# Reshaping a nanobody against an MmyB-like ligand-binding domain

The target was a protein from a Nocardia species that contains the ligand-binding domain of an MmyB-like transcription regulator, and the sequence used may cover just one domain of it. The binder was a 118-residue nanobody.

Target sequence: MMTEESLGDAMLLRPCFGMLLRRHLIELSGTVDREPPTVAELQAEITTDMRNGLELYRPKPTAYLDTRLNVLACNENFAQAFPGLTDGGNLLCWLLNDERSRQTMVEWEDGVRFAVQWWRGLLGQVGEWAWSAELVASYGEHSIFRESWNSGHVTFHRVQPALRLRDLGTGEERVIVPQVFRALRTPNSNNMLIFLGLPI

Starting nanobody: EVQLVESGGGLVQPGGSLRLSCAASGYTFSRFVMGWYRQAPGKGREFVAAINKKDWEIYADSVKGRFTISRDNSKNTVYLQMNSLRAEDTAVYYCAAFDSERRGTSYWGQGTQVTVSS

Backbone model:
Amino acid sequence: MMTEESLGDAMLLRPCFGMLLRRHLIELSGTVDREPPTVAELQAEITTDMRNGLELYRPKPTAYLDTRLNVLACNENFAQAFPGLTDGGNLLCWLLNDERSRQTMVEWEDGVRFAVQWWRGLLGQVGEWAWSAELVASYGEHSIFRESWNSGHVTFHRVQPALRLRDLGTGEERVIVPQVFRALRTPNSNNMLIFLGLPI
Amino acid sequence: EVQLVESGGGLVQPGGSLRLSCAASGYTFSRFVMGWYRQAPGKGREFVAAINKKDWEIYADSVKGRFTISRDNSKNTVYLQMNSLRAEDTAVYYCAAFDSERRGTSYWGQGTQVTVSS
Repeated sequence: MMTEESLGDAMLLRPCFGMLLRRHLIELSGTVDREPPTVAELQAEITTDMRNGLELYRPKPTAYLDTRLNVLACNENFAQAFPGLTDGGNLLCWLLNDERSRQTMVEWEDGVRFAVQWWRGLLGQVGEWAWSAELVASYGEHSIFRESWNSGHVTFHRVQPALRLRDLGTGEERVIVPQVFRALRTPNSNNMLIFLGLPI
Repeated sequence: EVQLVESGGGLVQPGGSLRLSCAASGYTFSRFVMGWYRQAPGKGREFVAAINKKDWEIYADSVKGRFTISRDNSKNTVYLQMNSLRAEDTAVYYCAAFDSERRGTSYWGQGTQVTVSS
């Protein structure tokens, strides 16, 4: 429960002030390509209420991410769905470098291509492309990343193909549809996302 | 500890060329992503180019076709060849190193001034 949203006429004032303030800060700082907050700084902004919020989504895999797809906090369902990926980890790094990602994702190659194209769209939309370029270059040692990045296909914040995931303990497969939202509750809301895995 | 020292900046006329160098000291240069950033007065720091350990190069759209990044691991040096320079390329250019195996770790040089003026 966010205390900031309990202020007075929050519904009418919050959309107007939130959009204007954020737009003014973005427009003013559009010339300021400031280094994004660190993972530690963003994690420090996650309150107890925000962590309790993750538990409200049980049993759905849920996490807070930054725009580089670092996991800032997650519920147990997320950690179980993506073995080896918990707070402090990075979703793209897990996909590209962690052997468990290939064991977990039945259609690993399609999942990587979608994630890369979606991420490229996100970076362009939030204006953080320049500050993520080192990660892009690093991930580019993987041919699947380079091919996906260079394909020219860009996907923005859309609910996209379902992920077929294998439970490494039981062998059972399940299908989730990832949904990613902007978090609007923090001073760094442009830098924080909510991942929600919807079962189908 | 990694230290980065840029050189090669200066005053040049529009249409001219400059070659920036960044000498790295410290361990494991070959595994780093090396990059160039620039900052014009009153503006934020802007990405220019980067090169990974397998020599894959990426460029900002504003410099594609004019700038070339390269690296020489035997000399622990990364280069930025800047051709067809324009007034809007005027900035302090910073070399950066990103340790892809230690997420969140980056190193920056002190910068070298490039001024494009008639």

Numbering runs sequentially along each chain, without an antibody scheme. The site was largely helical, centred on target residues W129 to N150. Structures and outcomes alike came from computation, and nothing was measured in an assay.

At the start, the binder's W56 and I58 in CDR2 covered a mostly nonpolar surface including target V136 and A137. Binder N52 hydrogen-bonded to the A137 backbone, while K53 and K54 met target E141. Binder V33 in CDR1 touched A137 and S138, F98 in CDR3 lay against E134, and framework Y37 and F47 met A130. Each trial was compared with the best design so far, called the reference.

## Trial 1: F98L and S106N

Here is what these CDR3 swaps did: they lowered predicted affinity. Leucine still rested against target E134, and N106 grazed it where serine had made no steady contact. The pose shifted. Leucine may have covered E134 less well than the ring, but the swaps were not separated.

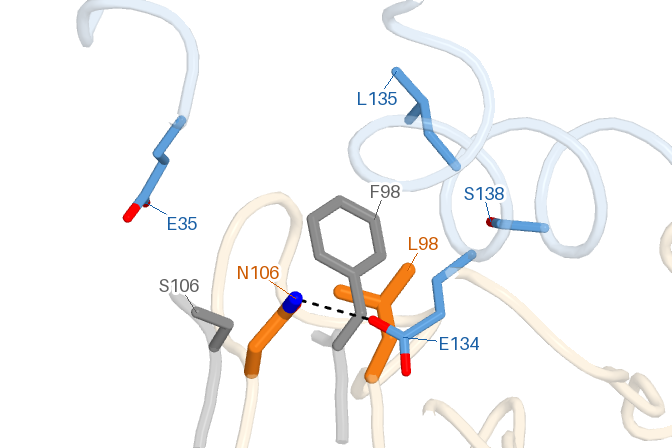
F98L and S106N near target E134, L135 and S138, with old side chains gray, new ones orange and target residues blue. Each close-up shows one of several predicted models, with close polar atoms joined by dashes; only those that persist from model to model count as bonds in the text.

## Trial 2: W56L and S100Q

This pair probably made a far worse binder, according to the model, which could no longer place it confidently. Binder W56 had spanned target V136, A137, G140, F145, R146 and W149, whereas S100 had only brushed S138. Losing the broad indole seemed the likelier cause, though glutamine may have contributed.

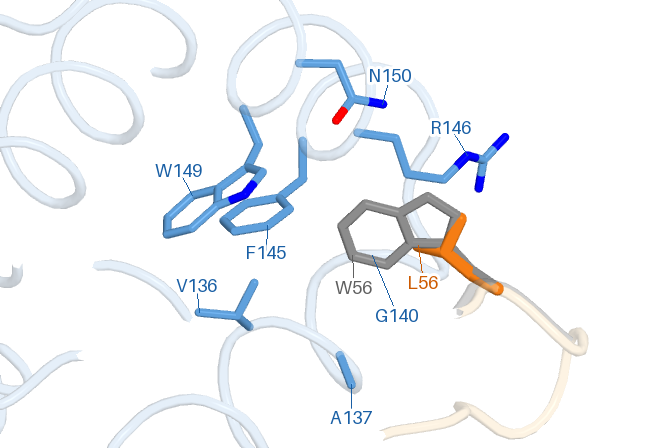
W56L laid onto the earlier pose, beside target V136, F145, R146 and W149.

## Trial 3: S106V

After S106V, the binder showed a predicted loss of affinity relative to the reference. Valine skimmed target R23 and L25, where serine had no lasting partner. The pose moved, and binder K54 gained a hydrogen bond to the E141 backbone. These additions did not explain the loss.

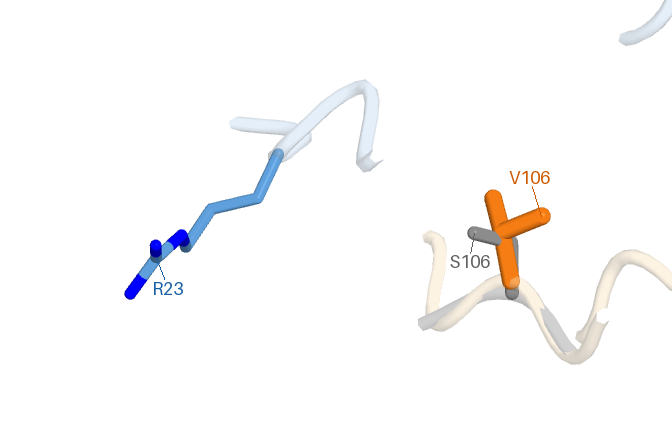
S106V near target R23, with the old binder laid onto the new pose.

## Trial 4: K53A and F98K

With these swaps, the binder fell far short of the reference in prediction. No reliable pose emerged. Alanine could not keep binder K53's salt bridge to target E141, and a flexible, charged chain replaced the ring against E134. Either could have hurt, and offering E134 an opposite charge did not rescue the pair.

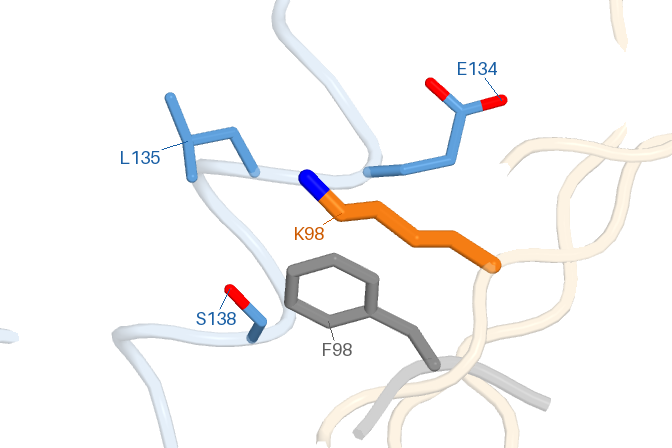
F98K beside target E134, L135 and S138.

## Trial 5: K53R and I58L

These conservative CDR2 swaps raised predicted affinity. Arginine kept the salt bridge to target E141, and leucine kept isoleucine's partners, W129, A133, V136 and A137. As the pose adjusted, binder V33 lost A137 and W56 lost F145. Guanidinium may have suited the glutamate better, or leucine's branching the helix, but the contacts did not decide it. Both swaps entered the reference.

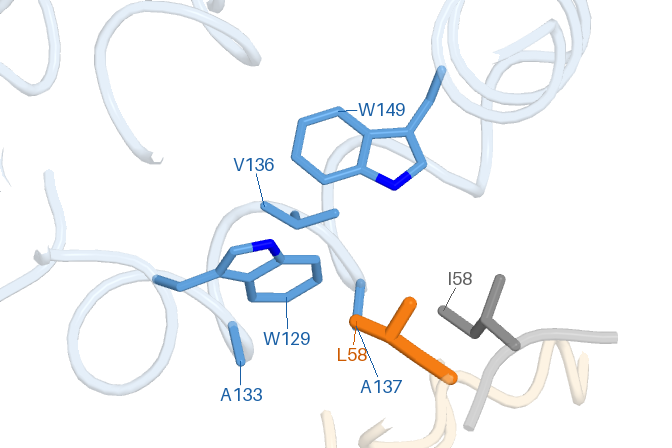
I58L among target W129, A133, V136, A137 and W149.

## Trial 6: V33I

V33I probably made a better binder, by the model's account. In the reference, this CDR1 valine rested only on target S138; isoleucine reached A137 as well, with a shift in pose. One extra carbon plausibly filled space over these small side chains. I33 was carried forward.

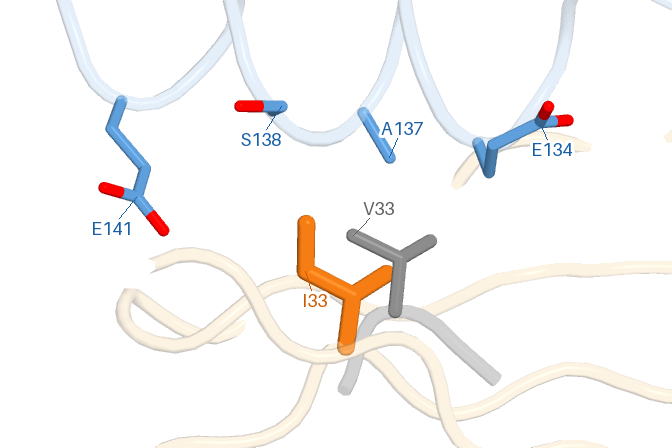
V33I beside target E134, A137, S138 and E141.

## Trial 7: N52M and L58F

After these swaps, predicted affinity fell far below that of the reference. The complex had no dependable pose. Methionine lacked the amide with which binder N52 could hydrogen-bond to the target's A137 backbone, and phenylalanine may have been too bulky for L58's place against W129, A133 and V136.

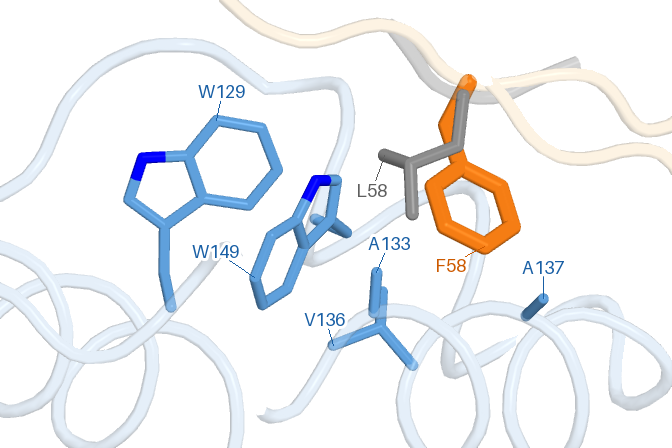
L58F laid onto the earlier pose, among target W129, A133, V136 and A137.

## Trial 8: N52H and F98R

Assessed computationally, this pair badly underperformed the reference. Again the binder could not be placed with confidence. Histidine can donate a hydrogen bond, but its ring may not have fitted asparagine's spot against target A137 and E141. Arginine also removed the phenyl ring from E134, so the blame could not be assigned.

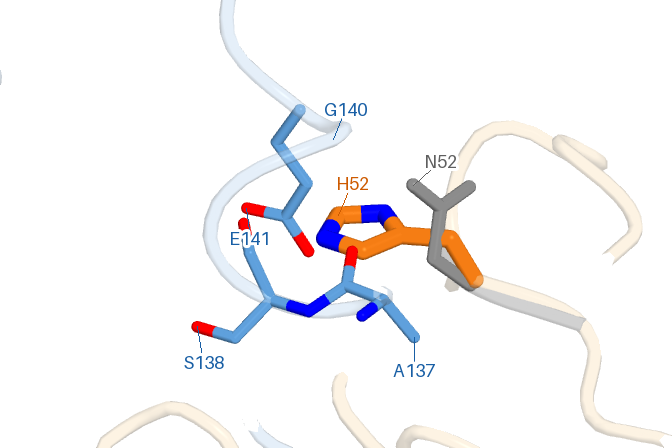
N52H laid onto the earlier pose, near target A137, G140 and E141.

## Trial 9: R53K and F98Y

Together these swaps lowered predicted affinity. In a shifted pose, binder K53 kept the salt bridge to target E141 but lacked arginine's packing there, while Y98 still lay on E134. This fitted a preference for arginine at 53, although tyrosine's hydroxyl could also have been costly.

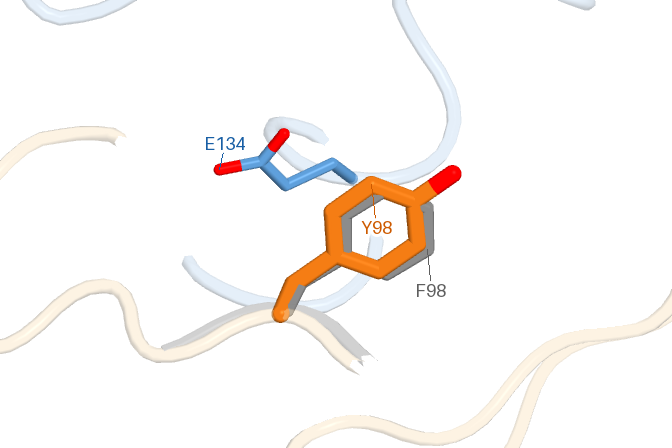
F98Y beside target E134, with the old binder laid onto the new pose.

## Trial 10: I33F and F98Y

The model marked this as probably a far worse binder. F33 added target E141 to A137 and S138, and Y98 stayed on E134. The binder moved, its framework Y37 gaining a backbone hydrogen bond to A130 and R45 meeting I26. However, R53 stopped packing against E141 and W56 left A137, suggesting that the new contacts came at CDR2's expense.

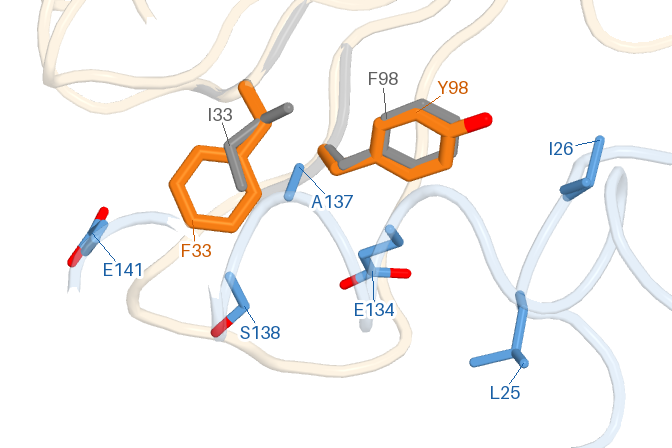
I33F and F98Y near target E134, A137, S138 and E141, with the old binder laid onto the new pose.

## Trial 11: I33F

After I33F alone, the binder showed a predicted loss against the reference. The ring kept target A137 but gave up S138, and binder W56 again lost A137. Phenylalanine was probably too large here. The milder loss implied that F98Y had added to the damage in trial 10.

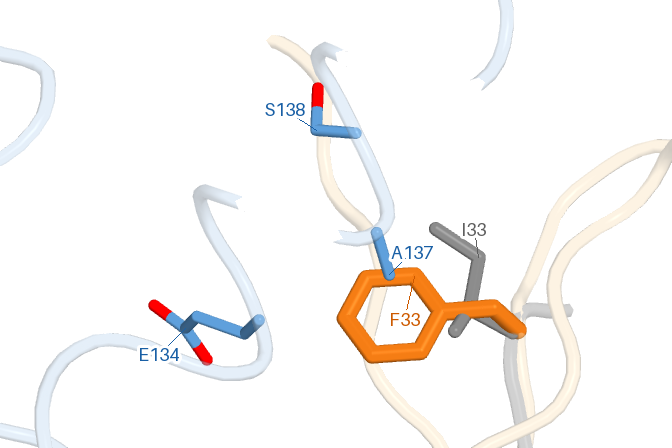
I33F near target E134, A137 and S138, with the old binder laid onto the new pose.

## Trial 12: R53H and R103T

This variant underperformed the reference in prediction. Histidine, usually uncharged, still touched target E141 but formed no salt bridge. In CDR3, threonine settled on G18, whereas arginine had grazed C93, L135 and Y139. The pose shifted and binder L58 gained W149. The missing ion pair was a plausible cause, though not an isolated one.

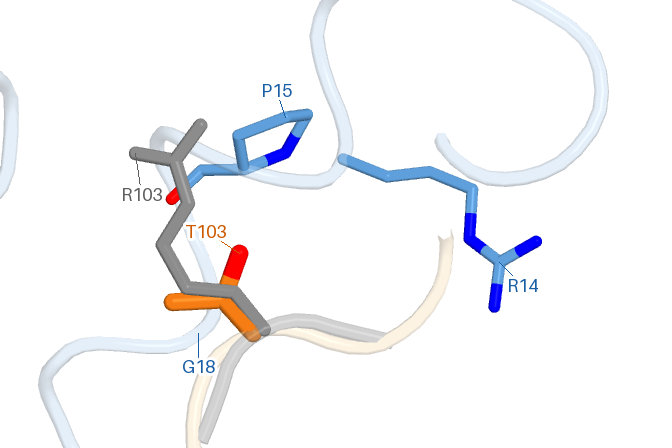
R103T near target R14, P15 and G18, with the old binder laid onto the new pose.

## Trial 13: R53F and S100L

These swaps sharply lowered predicted affinity. The model found no convincing pose. Binder R53 had paired with target E141 and S100 had brushed it, so both swaps put hydrophobic groups near a carboxylate, probably leaving its charge poorly satisfied.

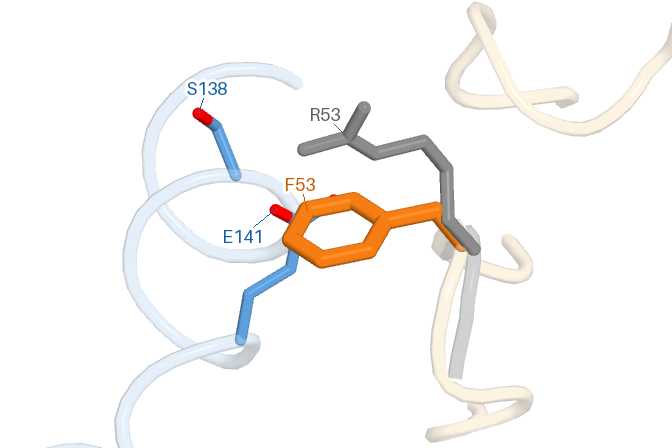
R53F laid onto the earlier pose, beside target S138 and E141.

## Trial 14: I33V and F98P

By prediction, this was probably a much poorer binder. V33 touched target E134, A137 and S138, but P98 scarcely reached E134, and binder N52 lost its packing on A137 as the pose moved. Valine had been only moderately worse than isoleucine before, so proline likely added to the loss by removing the aromatic surface and constraining the CDR3 backbone.

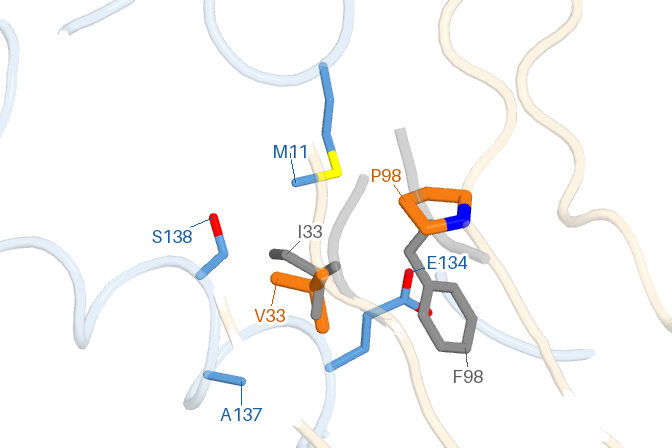
I33V and F98P near target E134, A137 and S138, with the old binder laid onto the new pose.

## Trial 15: I33V and L58D

After this pair, the binder showed a large predicted loss relative to the reference. No trustworthy pose remained. Aspartate put a charge where binder L58 had lain on target W129, A133 and V136. Since valine at 33 had allowed a pose before, the cost of burying a carboxylate was the stronger suspect.

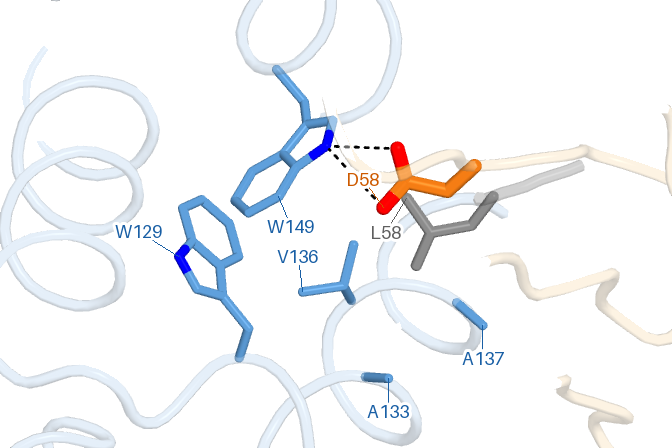
L58D among target W129, A133, V136 and A137.

## Trial 16: I33Y and F98H

With these swaps, the modelled binder lagged far behind the reference. Y33 added hydrogen bonds to target S138 and E141, and H98 stayed against E134. The pose shifted, bringing binder Y37 onto A130 and W108 onto I26. As in trial 10, R53 lost its packing on E141 and W56 lost A137, again suggesting that a ring at 33 disturbed CDR2.

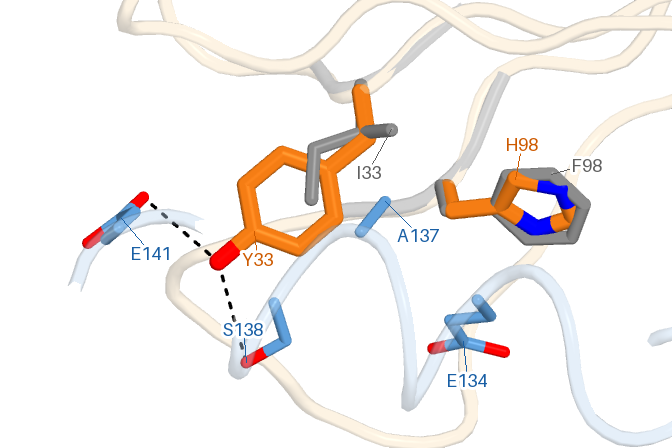
I33Y and F98H near target E134, A137, S138 and E141, with the old binder laid onto the new pose.

## Trial 17: A50F

A50F left predicted affinity about unchanged. This CDR2 alanine had just reached target A137; phenylalanine lay across A133, E134 and A137 in a shifted pose. The added surface may have been offset by the cost of accommodating it. The reference kept alanine.

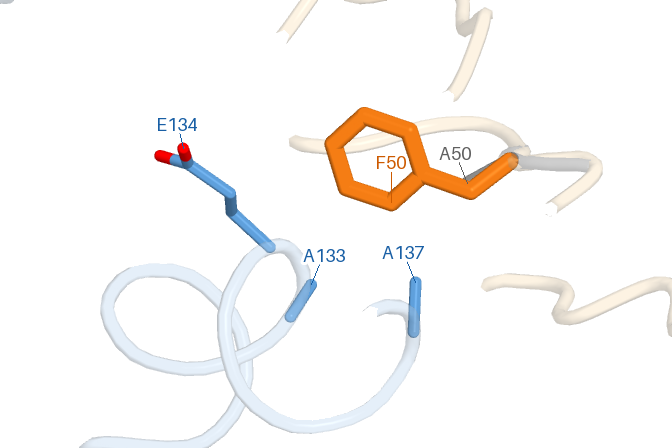
A50F against target A133, E134 and A137, with the old binder laid onto the new pose.

## Trial 18: K54V and S100G

The model rated this as probably a better binder. Valine rested against target E141 as binder K54 had, and glycine gave up serine's faint contact with it. The lysine had formed no salt bridge, so a compact side chain may have served at less entropic cost, or glycine may have relaxed CDR3. Neither was tested alone, and both were kept.

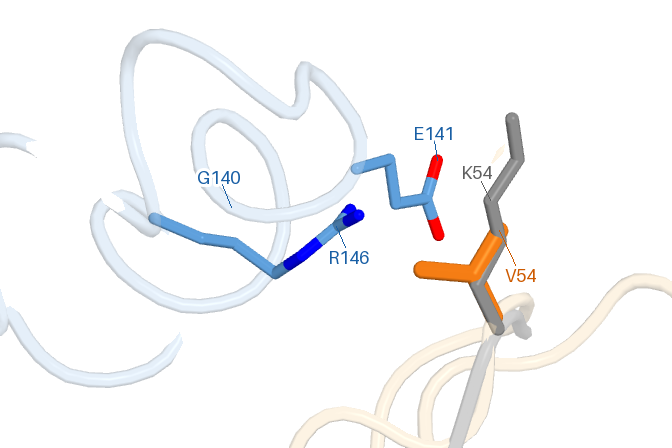
K54V near target G140, E141 and R146, with the old binder laid onto the new pose.

## The resulting design

The best design came from trial 18 and carried V33I, K53R, K54V, I58L and S100G. It was predicted to bind far better than the start, with a confidently modelled interface.

Final nanobody: EVQLVESGGGLVQPGGSLRLSCAASGYTFSRFIMGWYRQAPGKGREFVAAINRVDWELYADSVKGRFTISRDNSKNTVYLQMNSLRAEDTAVYYCAAFDGERRGTSYWGQGTQVTVSS

Binder N52 hydrogen-bonded to the backbones of target A137 and G140, and R53 added a hydrogen bond from its own backbone to E141. At the edges, binder Q39 and R45 met target L28, F47 covered W129, A130 and A133, and R102 touched L12. Binder K64 sat near target R120, a possible repulsion.

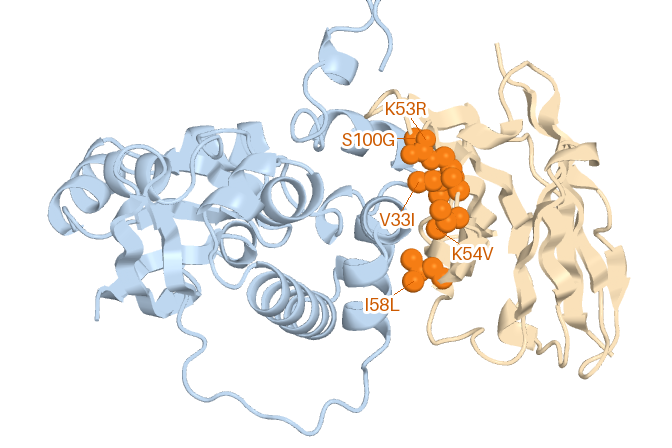
The whole final complex, target pale blue and binder pale orange, with side chains that differ from the start as orange spheres.

## What this target wants

The predictions favored an interface carried by CDR2: asparagine at binder position 52 for the target's backbone, arginine at 53 for E141, tryptophan at 56 across V136, G140, F145, R146 and W149, and leucine at 58 against W129, A133 and V136. Alongside these, they favored isoleucine at 33 over A137 and S138, phenylalanine at 98 against E134, and valine at 54 together with glycine at 100. Much of this evidence came from paired swaps, so individual assignments remain inferences.

They argued against aromatic rings at 33, valine at 106 and, less directly, losing the positive charge at 53, putting a charge or ring at 58, or replacing N52, W56 or F98. Extra contacts alone were a poor guide, particularly when they came at the cost of CDR2's hold on A137 and E141.